Q: The target is a bacterial DUF3024 domain-containing protein: MTDQARRGEAAPRAPLSSSSMRLPVRVRTQAEFVLAKFCREQIAPAVADQVRLEYEVHGLTAILVERRPPWPSQTPDEEWQRIPIARFRFTVDSARWTLDWPDRDDRWHRYEFTGAKTLAGLLREVDRDPTGIFWG

The starting nanobody, numbered sequentially along its chain, is: QVQLVESGGGLVQAGGSLRLSCVVSGSIGRNYRVGWYRQAPGKQRELVAAIDSRGNIGYVDSVKGRFTISKDNAKKTVYLQMNSLKPEDTADYFCNLLKRGKGWIAVWGQGTQVTVSS

Structure prediction before any mutation:
């Protein structure tokens, strides 16, 4: 049985195989607080009709997602376009986070970073984006 | 500062063609969207076509098959090729850049007039 804060992928409780593990409750609560704050603070009201930020939580992974409005000719029930920006993965044994970036085919690649391995620290790195790989 | 300058508008007969250009001065960034909008007298501004940094392209139905949006990264220019023009395409055409700076910012050009006569 799997659950998440914002977007569904729909898994269990006791330690199982690594594919079925979920964030410990305290880690998830902290992660959602940090991610929600980041997403709110990045988007001024003046641009909110053209871009939004959201996050998703899946097992031990959180994904920062940009949303763009659908084209006017699309059906009324089409969702805003989903553009993955960054993936954060939690390692239970070390209590550390890692950071990945998506290529044009939405394949994830490890972002090598020697600074803090906390979610907040990695989000600051994404915000600063010194290589331009996340935002340009 | 980022600025947008449109050009290529003018007077053309129905059935004719025009190519609009939107030149971006300053940094365009990696994560951006450029849209061509138009506004006819007495009407709201509407999105006509858009292209993003990943190469995704979209058009409003009324221009599909007639208009083509494209970009030249070296010249930092976005084009709108308008073929088979109709009087109802008459409008002031604006480009809009949505980009990442300190947060997200939107920049508008001053516009270029397209007039299609029958």
């Amino acid at each position: 049985m799997t659950d998440q804060a914002r977007r569904g992928e729909a898994a269990p409780r006791a330690p199982l195989s690594s594919s079925s593990m979920r964030l410990p409750v305290r880690v998830r609560t902290q992660a959602e607080f940090v991610l929600a704050k980041f997403c709110r603070e990045q988007i001024a009201p003046a641009v909110a009709d053209q871009v939004r930020l959201e996050y998703e939580v899946h097992g031990l992974t959180a994904i920062l997602v940009e949303r763009r409005p659908p084209w006017p000719s699309q059906t009324p029930d089409e969702e805003w376009q989903r553009i993955p920006i960054a993936r954060f993965r939690f390692t239970v044994d070390s209590a550390r986070w890692t950071l990945d970036w998506p290529d044009r085919d939405d394949r994830w690649h490890r972002y090598e970073f020697t600074g803090a391995k906390t979610l907040a620290g990695l989000l600051r790195e994404v915000d600063r984006d010194p290589t331009g790989i996340f935002w340009g | 500062q980022v600025q947008l300058v449109e050009s290529g508008g003018g007077l053309v007969q129905a059935g004719g063609s025009l190519r609009l250009s939107c030149v971006v001065s300053g940094s365009i960034g990696r994560n951006y969207r450029v849209g061509w909008y138009r506004q006819a007298p007495g009407k709201q501004r509407e999105l006509v076509a858009a292209i993003d940094s990943r190469g995704n392209i979209g058009y409003v139905d009324s221009v599909k098959g007639r208009f083509t949006i494209s970009k030249d990264n070296a010249k930092k220019t976005v084009y709108l090729q308008m073929n088979s023009l109709k009087p109802e395409d008459t409008a002031d055409y604006f480009c809009n850049l949505l980009k990442r700076g300190k947060g997200w910012i939107a920049v508008w050009g001053q516009g270029t007039q397209v007039t299609v006569s029958s």

A: Every structure and binding outcome discussed here is a computational prediction, not a measurement.

Q: I need a binder at least as good as the starting design. Does the L98W variant clear that bar?

A: No, it is predicted to fall short. L98, in the binder's CDR3, rests against target V47, Q50 and V51. With tryptophan there is no reliable pose, perhaps because the ring is too bulky for that spot.

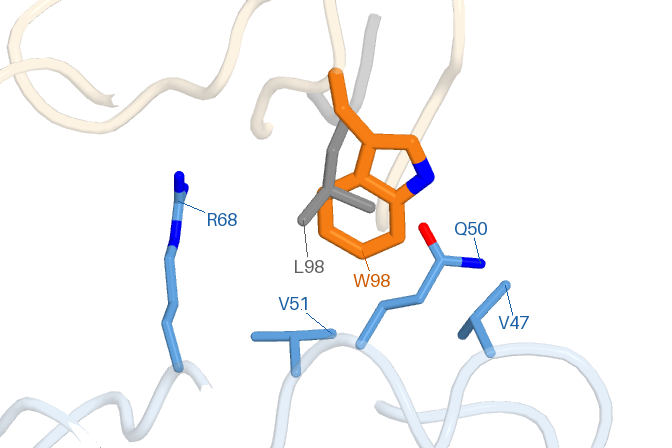
L98W beside target V47, Q50, V51 and R68, with the old side chain gray, the new one orange and target residues blue. Dashes in these pictures mark polar contacts in a single prediction; the text goes by what most predictions agree on, which may be fewer bonds.

Q: Would K102G be preferred over the starting design?

A: Yes, it is predicted to bind better and becomes the running best. Neither residue holds a steady target contact at this CDR3 position. Binder R54 loses a backbone hydrogen bond to target R104, and binder W104 loses packing against target V47 and W135, so the contacts do not explain the gain.

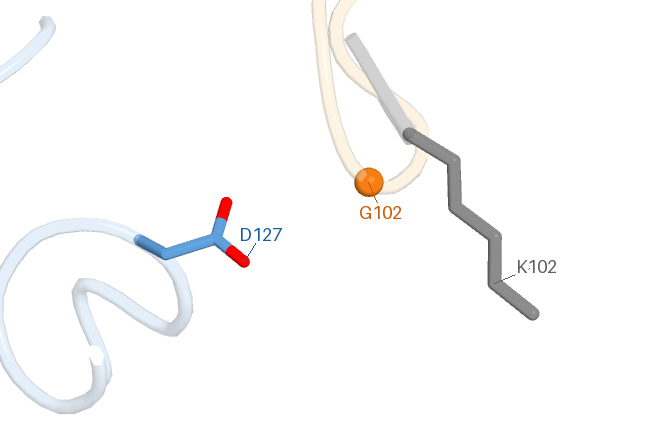
K102G with target D127.

Q: Does L98T leave affinity intact?

A: No, predicted affinity drops. Threonine trades leucine's packing against target V47, Q50 and V51 for a hydrogen bond to Q50 and a backbone hydrogen bond to R68. The pose shifts, adding a salt bridge from binder R54 to target D106. Together with L98W, this suggests the patch suits a medium-sized hydrophobic side chain.

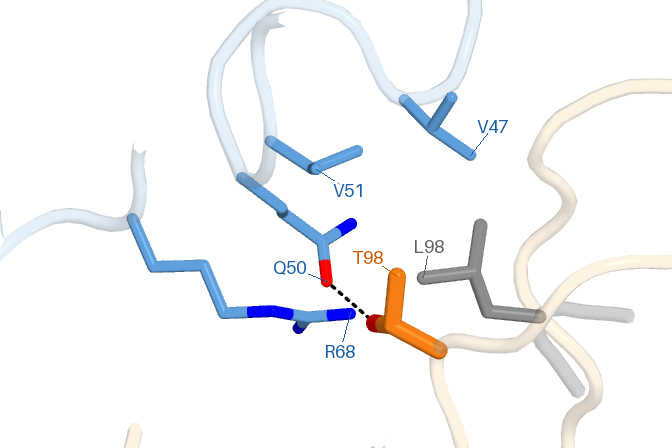
L98T with target V47, Q50, V51 and R68.

Q: Is R100I/G102T at least as good as the running best?

A: No, it is predicted to be weaker. In CDR3, R100 hydrogen-bonds to target Q42, forms a salt bridge with D127 and lies against W135. Isoleucine only grazes target E66 and W135, while the new threonine brushes D127. Losing arginine's polar contacts may outweigh gains elsewhere, including a salt bridge from binder D52 to target R68, but neither substitution is isolated.

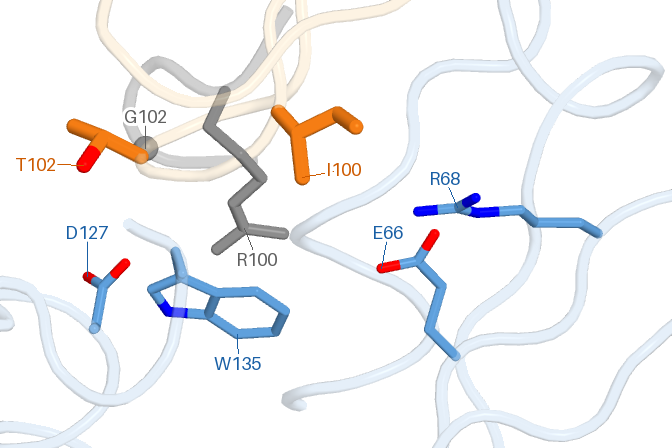
R100I/G102T with target E66, R68, D127 and W135, the old binder overlaid on the new pose.

Q: Would G103W be preferred for engaging the target?

A: No, the running best is expected to bind better. This CDR3 glycine lightly touches target Q42 and D127, and tryptophan merely skims E41 and Q42. Although binder W104 gains packing against target E66, the added ring seems to find little surface to cover.

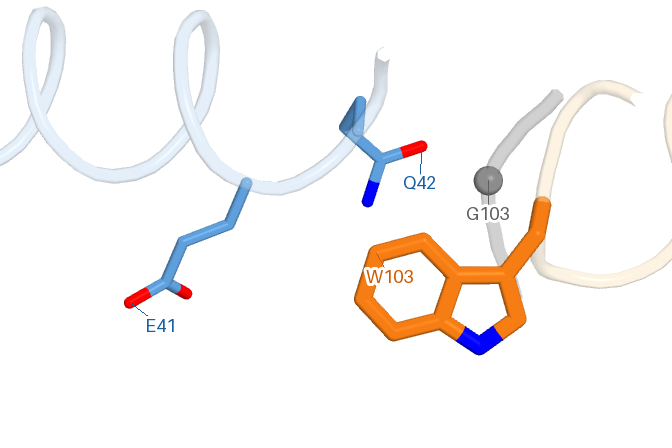
G103W with target E41 and Q42.

Q: Does W104F/I105V leave affinity unchanged?

A: No, predicted affinity actually increases, and both CDR3 substitutions join K102G in the running best. F104 keeps tryptophan's backbone-to-backbone hydrogen bond with target Q42 and its packing against I43 and V51, and adds L53, E66 and W135. V105 gives up isoleucine's faint contact with target V47, and binder N31 comes off target W135. The smaller ring may fit this largely hydrophobic patch better, though the gain belongs to the pair.

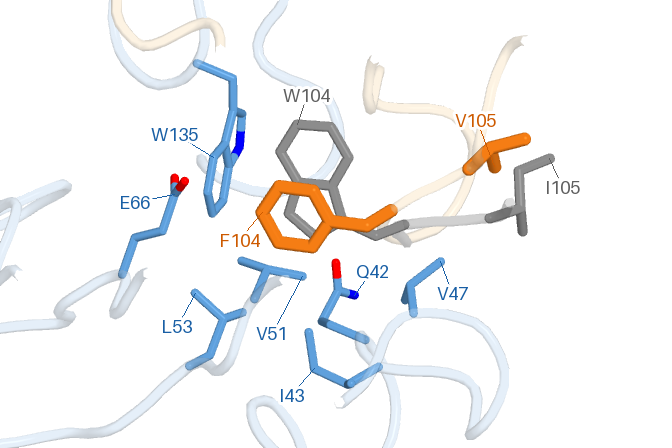
W104F/I105V with target Q42, I43, V47, V51, L53, E66 and W135.

Q: Does R30I clear the bar set by the running best?

A: Yes, it is predicted to surpass it and is carried forward. In CDR1, arginine hydrogen-bonds to the backbone of target F134. Isoleucine instead nestles against target W135 and G136, and its backbone hydrogen-bonds to that of W135. A compact hydrophobic side chain may let the two backbones meet.

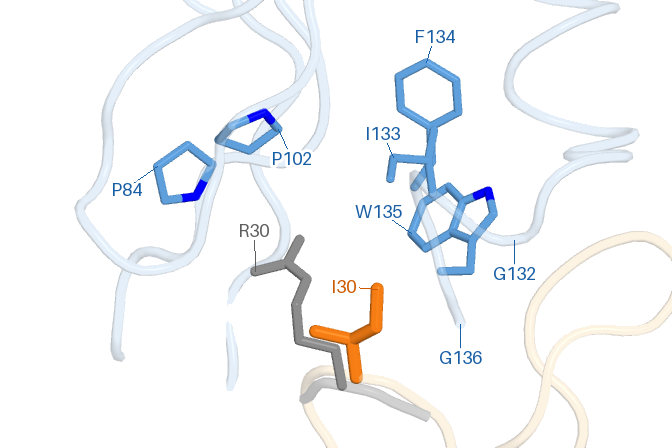
R30I with target residues including G132, I133, F134, W135 and G136.

Q: Would N96G be preferred over the running best?

A: No, it is predicted to bind far worse. N96 in CDR3 has only marginal contact with target Q50, yet the glycine variant has no dependable pose. That contact hardly explains the loss; glycine may loosen the base of the loop.

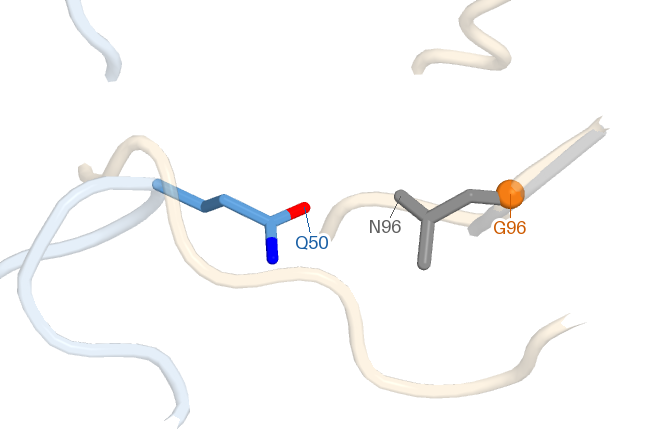
N96G overlaid on the earlier design's pose, with target Q50.

Q: Does N56L/R100I preserve affinity?

A: No, computed affinity falls. In CDR2, N56 lies against target W71, whereas leucine meets target R104. I100 keeps contact with target W135 but loses arginine's bonds to Q42 and D127. The pose shifts, and binder I30 loses its hold on target W135 and G136, despite new contacts from binder N31 and R33. Both variants containing R100I fare worse, which implicates it without isolating it.

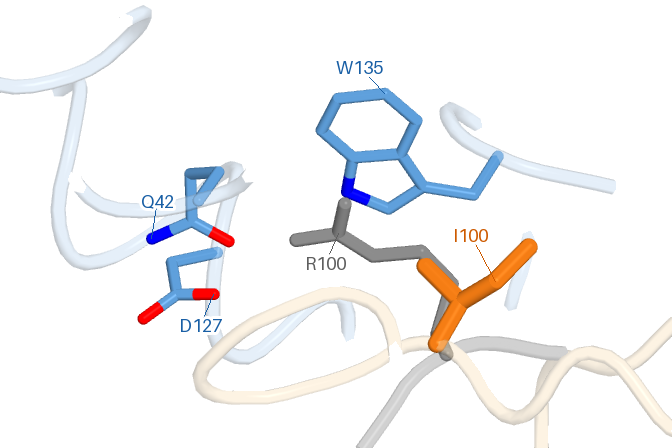
R100I with target Q42, D127 and W135.

Q: Does G58Y measure up to the running best?

A: No, it is predicted to fall far short. G58 in CDR2 just reaches target W71, and tyrosine leaves the binder without a well-defined placement. There may be no room for a second ring beside that tryptophan.

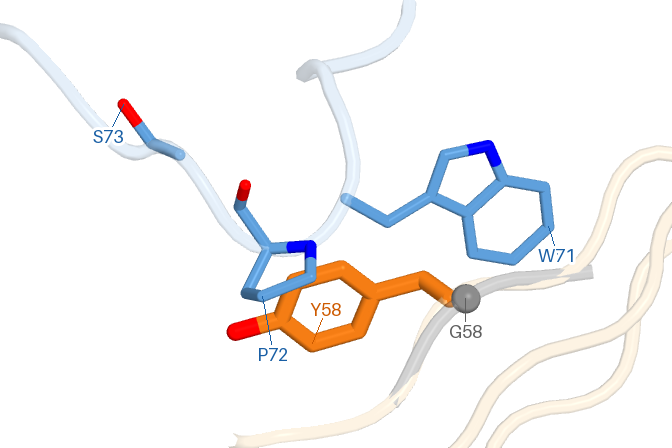
G58Y overlaid on the earlier design's pose, with target W71, P72 and S73.

Q: Would N31I be the better choice for engaging the target?

A: No, the running best is expected to bind far better. N31 in CDR1 sits against target I83, while isoleucine finds no lasting contact. The binder moves, and its Y32 gains hydrogen bonds to target E66 and R68, but its I30 and R33 lose theirs to the backbones of target W135 and P69. Asparagine may help keep its neighbors in position.

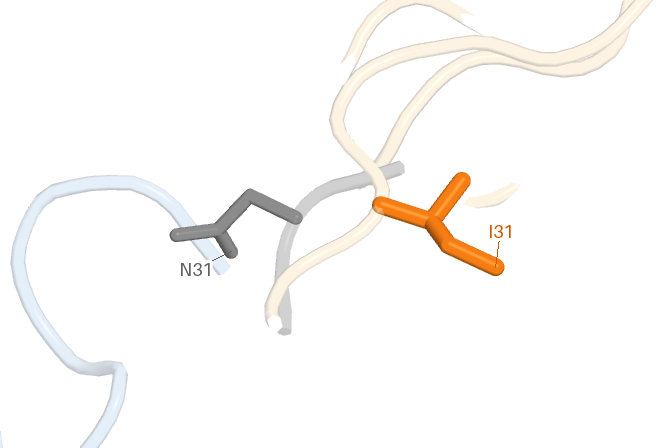
N31I, with the old binder overlaid on the new pose.

Q: Does G103S leave affinity intact?

A: No, modelled affinity drops. Serine packs against target Q42, which glycine only brushes, and binder R100 and G102 gain hydrogen bonds, so the contacts do not account for the loss. Since tryptophan also does worse here, the loop may need glycine's backbone freedom.

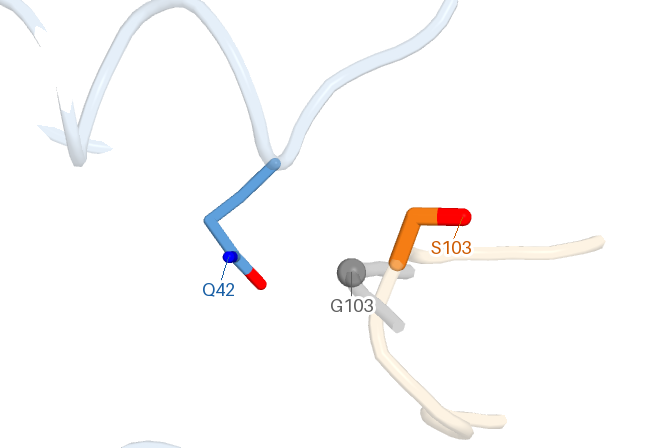
G103S with target Q42.

Q: I need to at least match the running best. Does R33P do that?

A: No, its predicted binding is far weaker. R33 in CDR1 hydrogen-bonds to the backbone of target P69 and leans on P69 and W71. With proline, no trustworthy pose emerges. Proline cannot donate that bond and may also distort the binder's backbone.

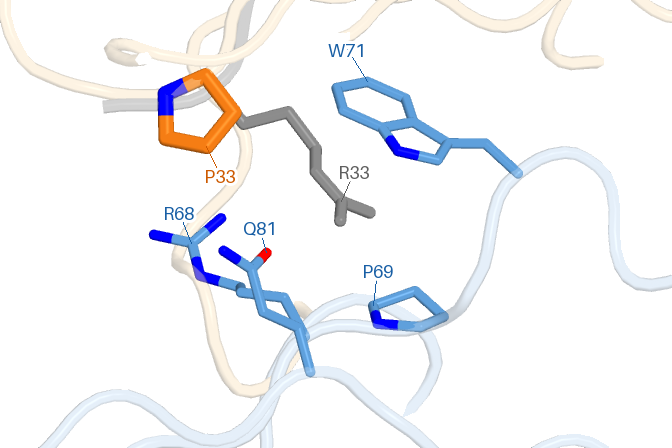
R33P overlaid on the earlier design's pose, with target R68, P69, W71 and Q81.

Q: Would G58D be preferred over the running best?

A: No, the running best is predicted to bind better. Aspartate makes fuller contact with target W71 than glycine does, but the pose shifts and binder I30 loses its contacts with target W135 and G136. As with tyrosine, a side chain here may interfere with how the binder settles around W71 of the target.

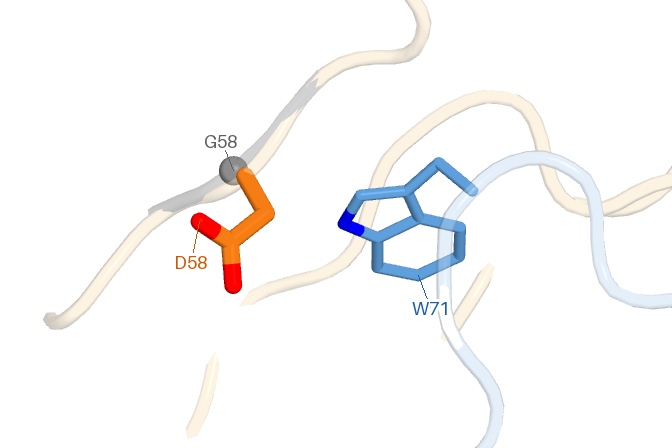
G58D with target W71, the old binder overlaid on the new pose.

Q: Does affinity hold with I51P?

A: No, predicted affinity drops steeply. I51 in CDR2 scarcely meets target W71, yet proline leaves the pose uncertain. The cause may be structural, since proline could disrupt the segment carrying binder A50 and D52, which both contact that tryptophan.

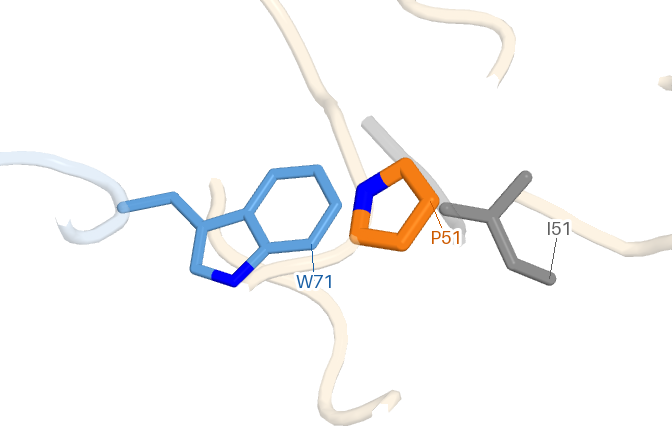
I51P overlaid on the earlier design's pose, with target W71.

Q: Is I30V at least as good as the running best?

A: No, it is predicted to fall short. Valine still touches target G136 but loses both the packing and the backbone hydrogen bond with W135. One carbon smaller, it apparently lacks isoleucine's reach.

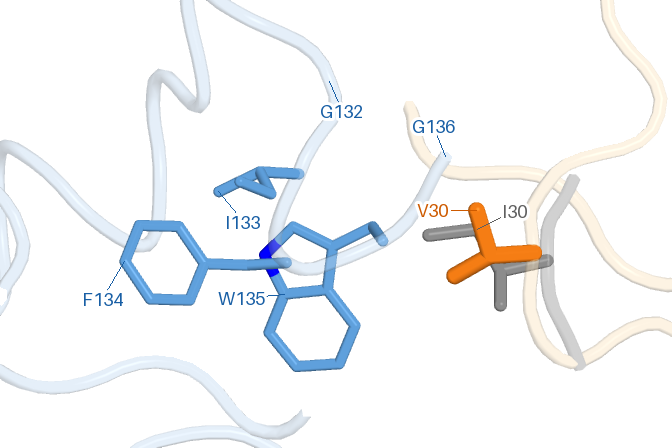
I30V with target G132, I133, F134, W135 and G136.

Q: Would F104N be preferred for engaging the target?

A: No, it is expected to bind far worse. F104 lies against target I43, V51, L53, E66 and W135, and the asparagine variant has no convincing pose. A small polar amide is probably a poor replacement for a ring on this mostly nonpolar surface.

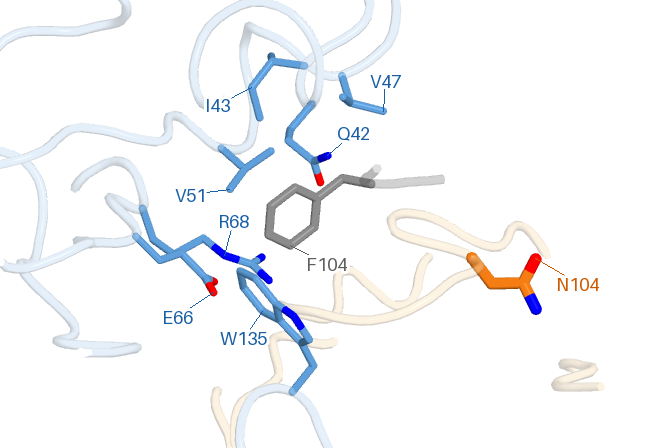
F104N overlaid on the earlier design's pose, with target residues including Q42, I43, V51, E66 and W135.

Q: Which design comes out best overall?

A: The one carrying R30I/K102G/W104F/I105V, which is predicted to bind far better than the start and has a confidently modelled interface. Its sequence is: QVQLVESGGGLVQAGGSLRLSCVVSGSIGINYRVGWYRQAPGKQRELVAAIDSRGNIGYVDSVKGRFTISKDNAKKTVYLQMNSLKPEDTADYFCNLLKRGGGFVAVWGQGTQVTVSS

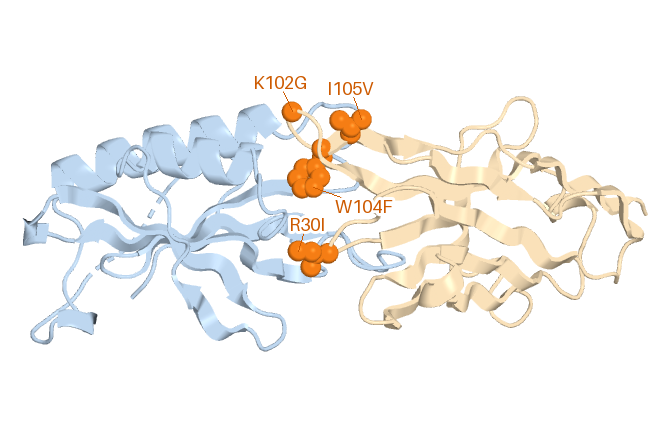
The whole final complex, with the target pale blue, the binder pale orange and side chains that differ from the start as orange spheres.

Q: What does this target want from a binder?

A: In CDR3, the predictions favor phenylalanine at 104, alongside V105, with its ring against target I43, V51, L53 and W135, and a medium-sized hydrophobic leucine at 98 against target V47, Q50 and V51. They also appear to favor arginine at 100, reaching target Q42 and D127, though that evidence comes from paired substitutions. Glycine is preferred at binder positions 102 and 103.

In CDR1, they favor isoleucine at 30 against target W135 and G136, asparagine at 31 against target I83, and arginine at 33 against target P69 and W71. Binder A50, D52 and N56 in CDR2 gather around that same tryptophan, with glycine preferred at 58.

They disfavor proline at binder positions 33 and 51, glycine at 96, isoleucine at 31, added side chains at 58 and 103, a shorter valine at 30, a bulky ring at 98, and small polar residues at 98 and 104. New hydrogen bonds or salt bridges are not enough in themselves, as several variants gain them and are still predicted to bind worse.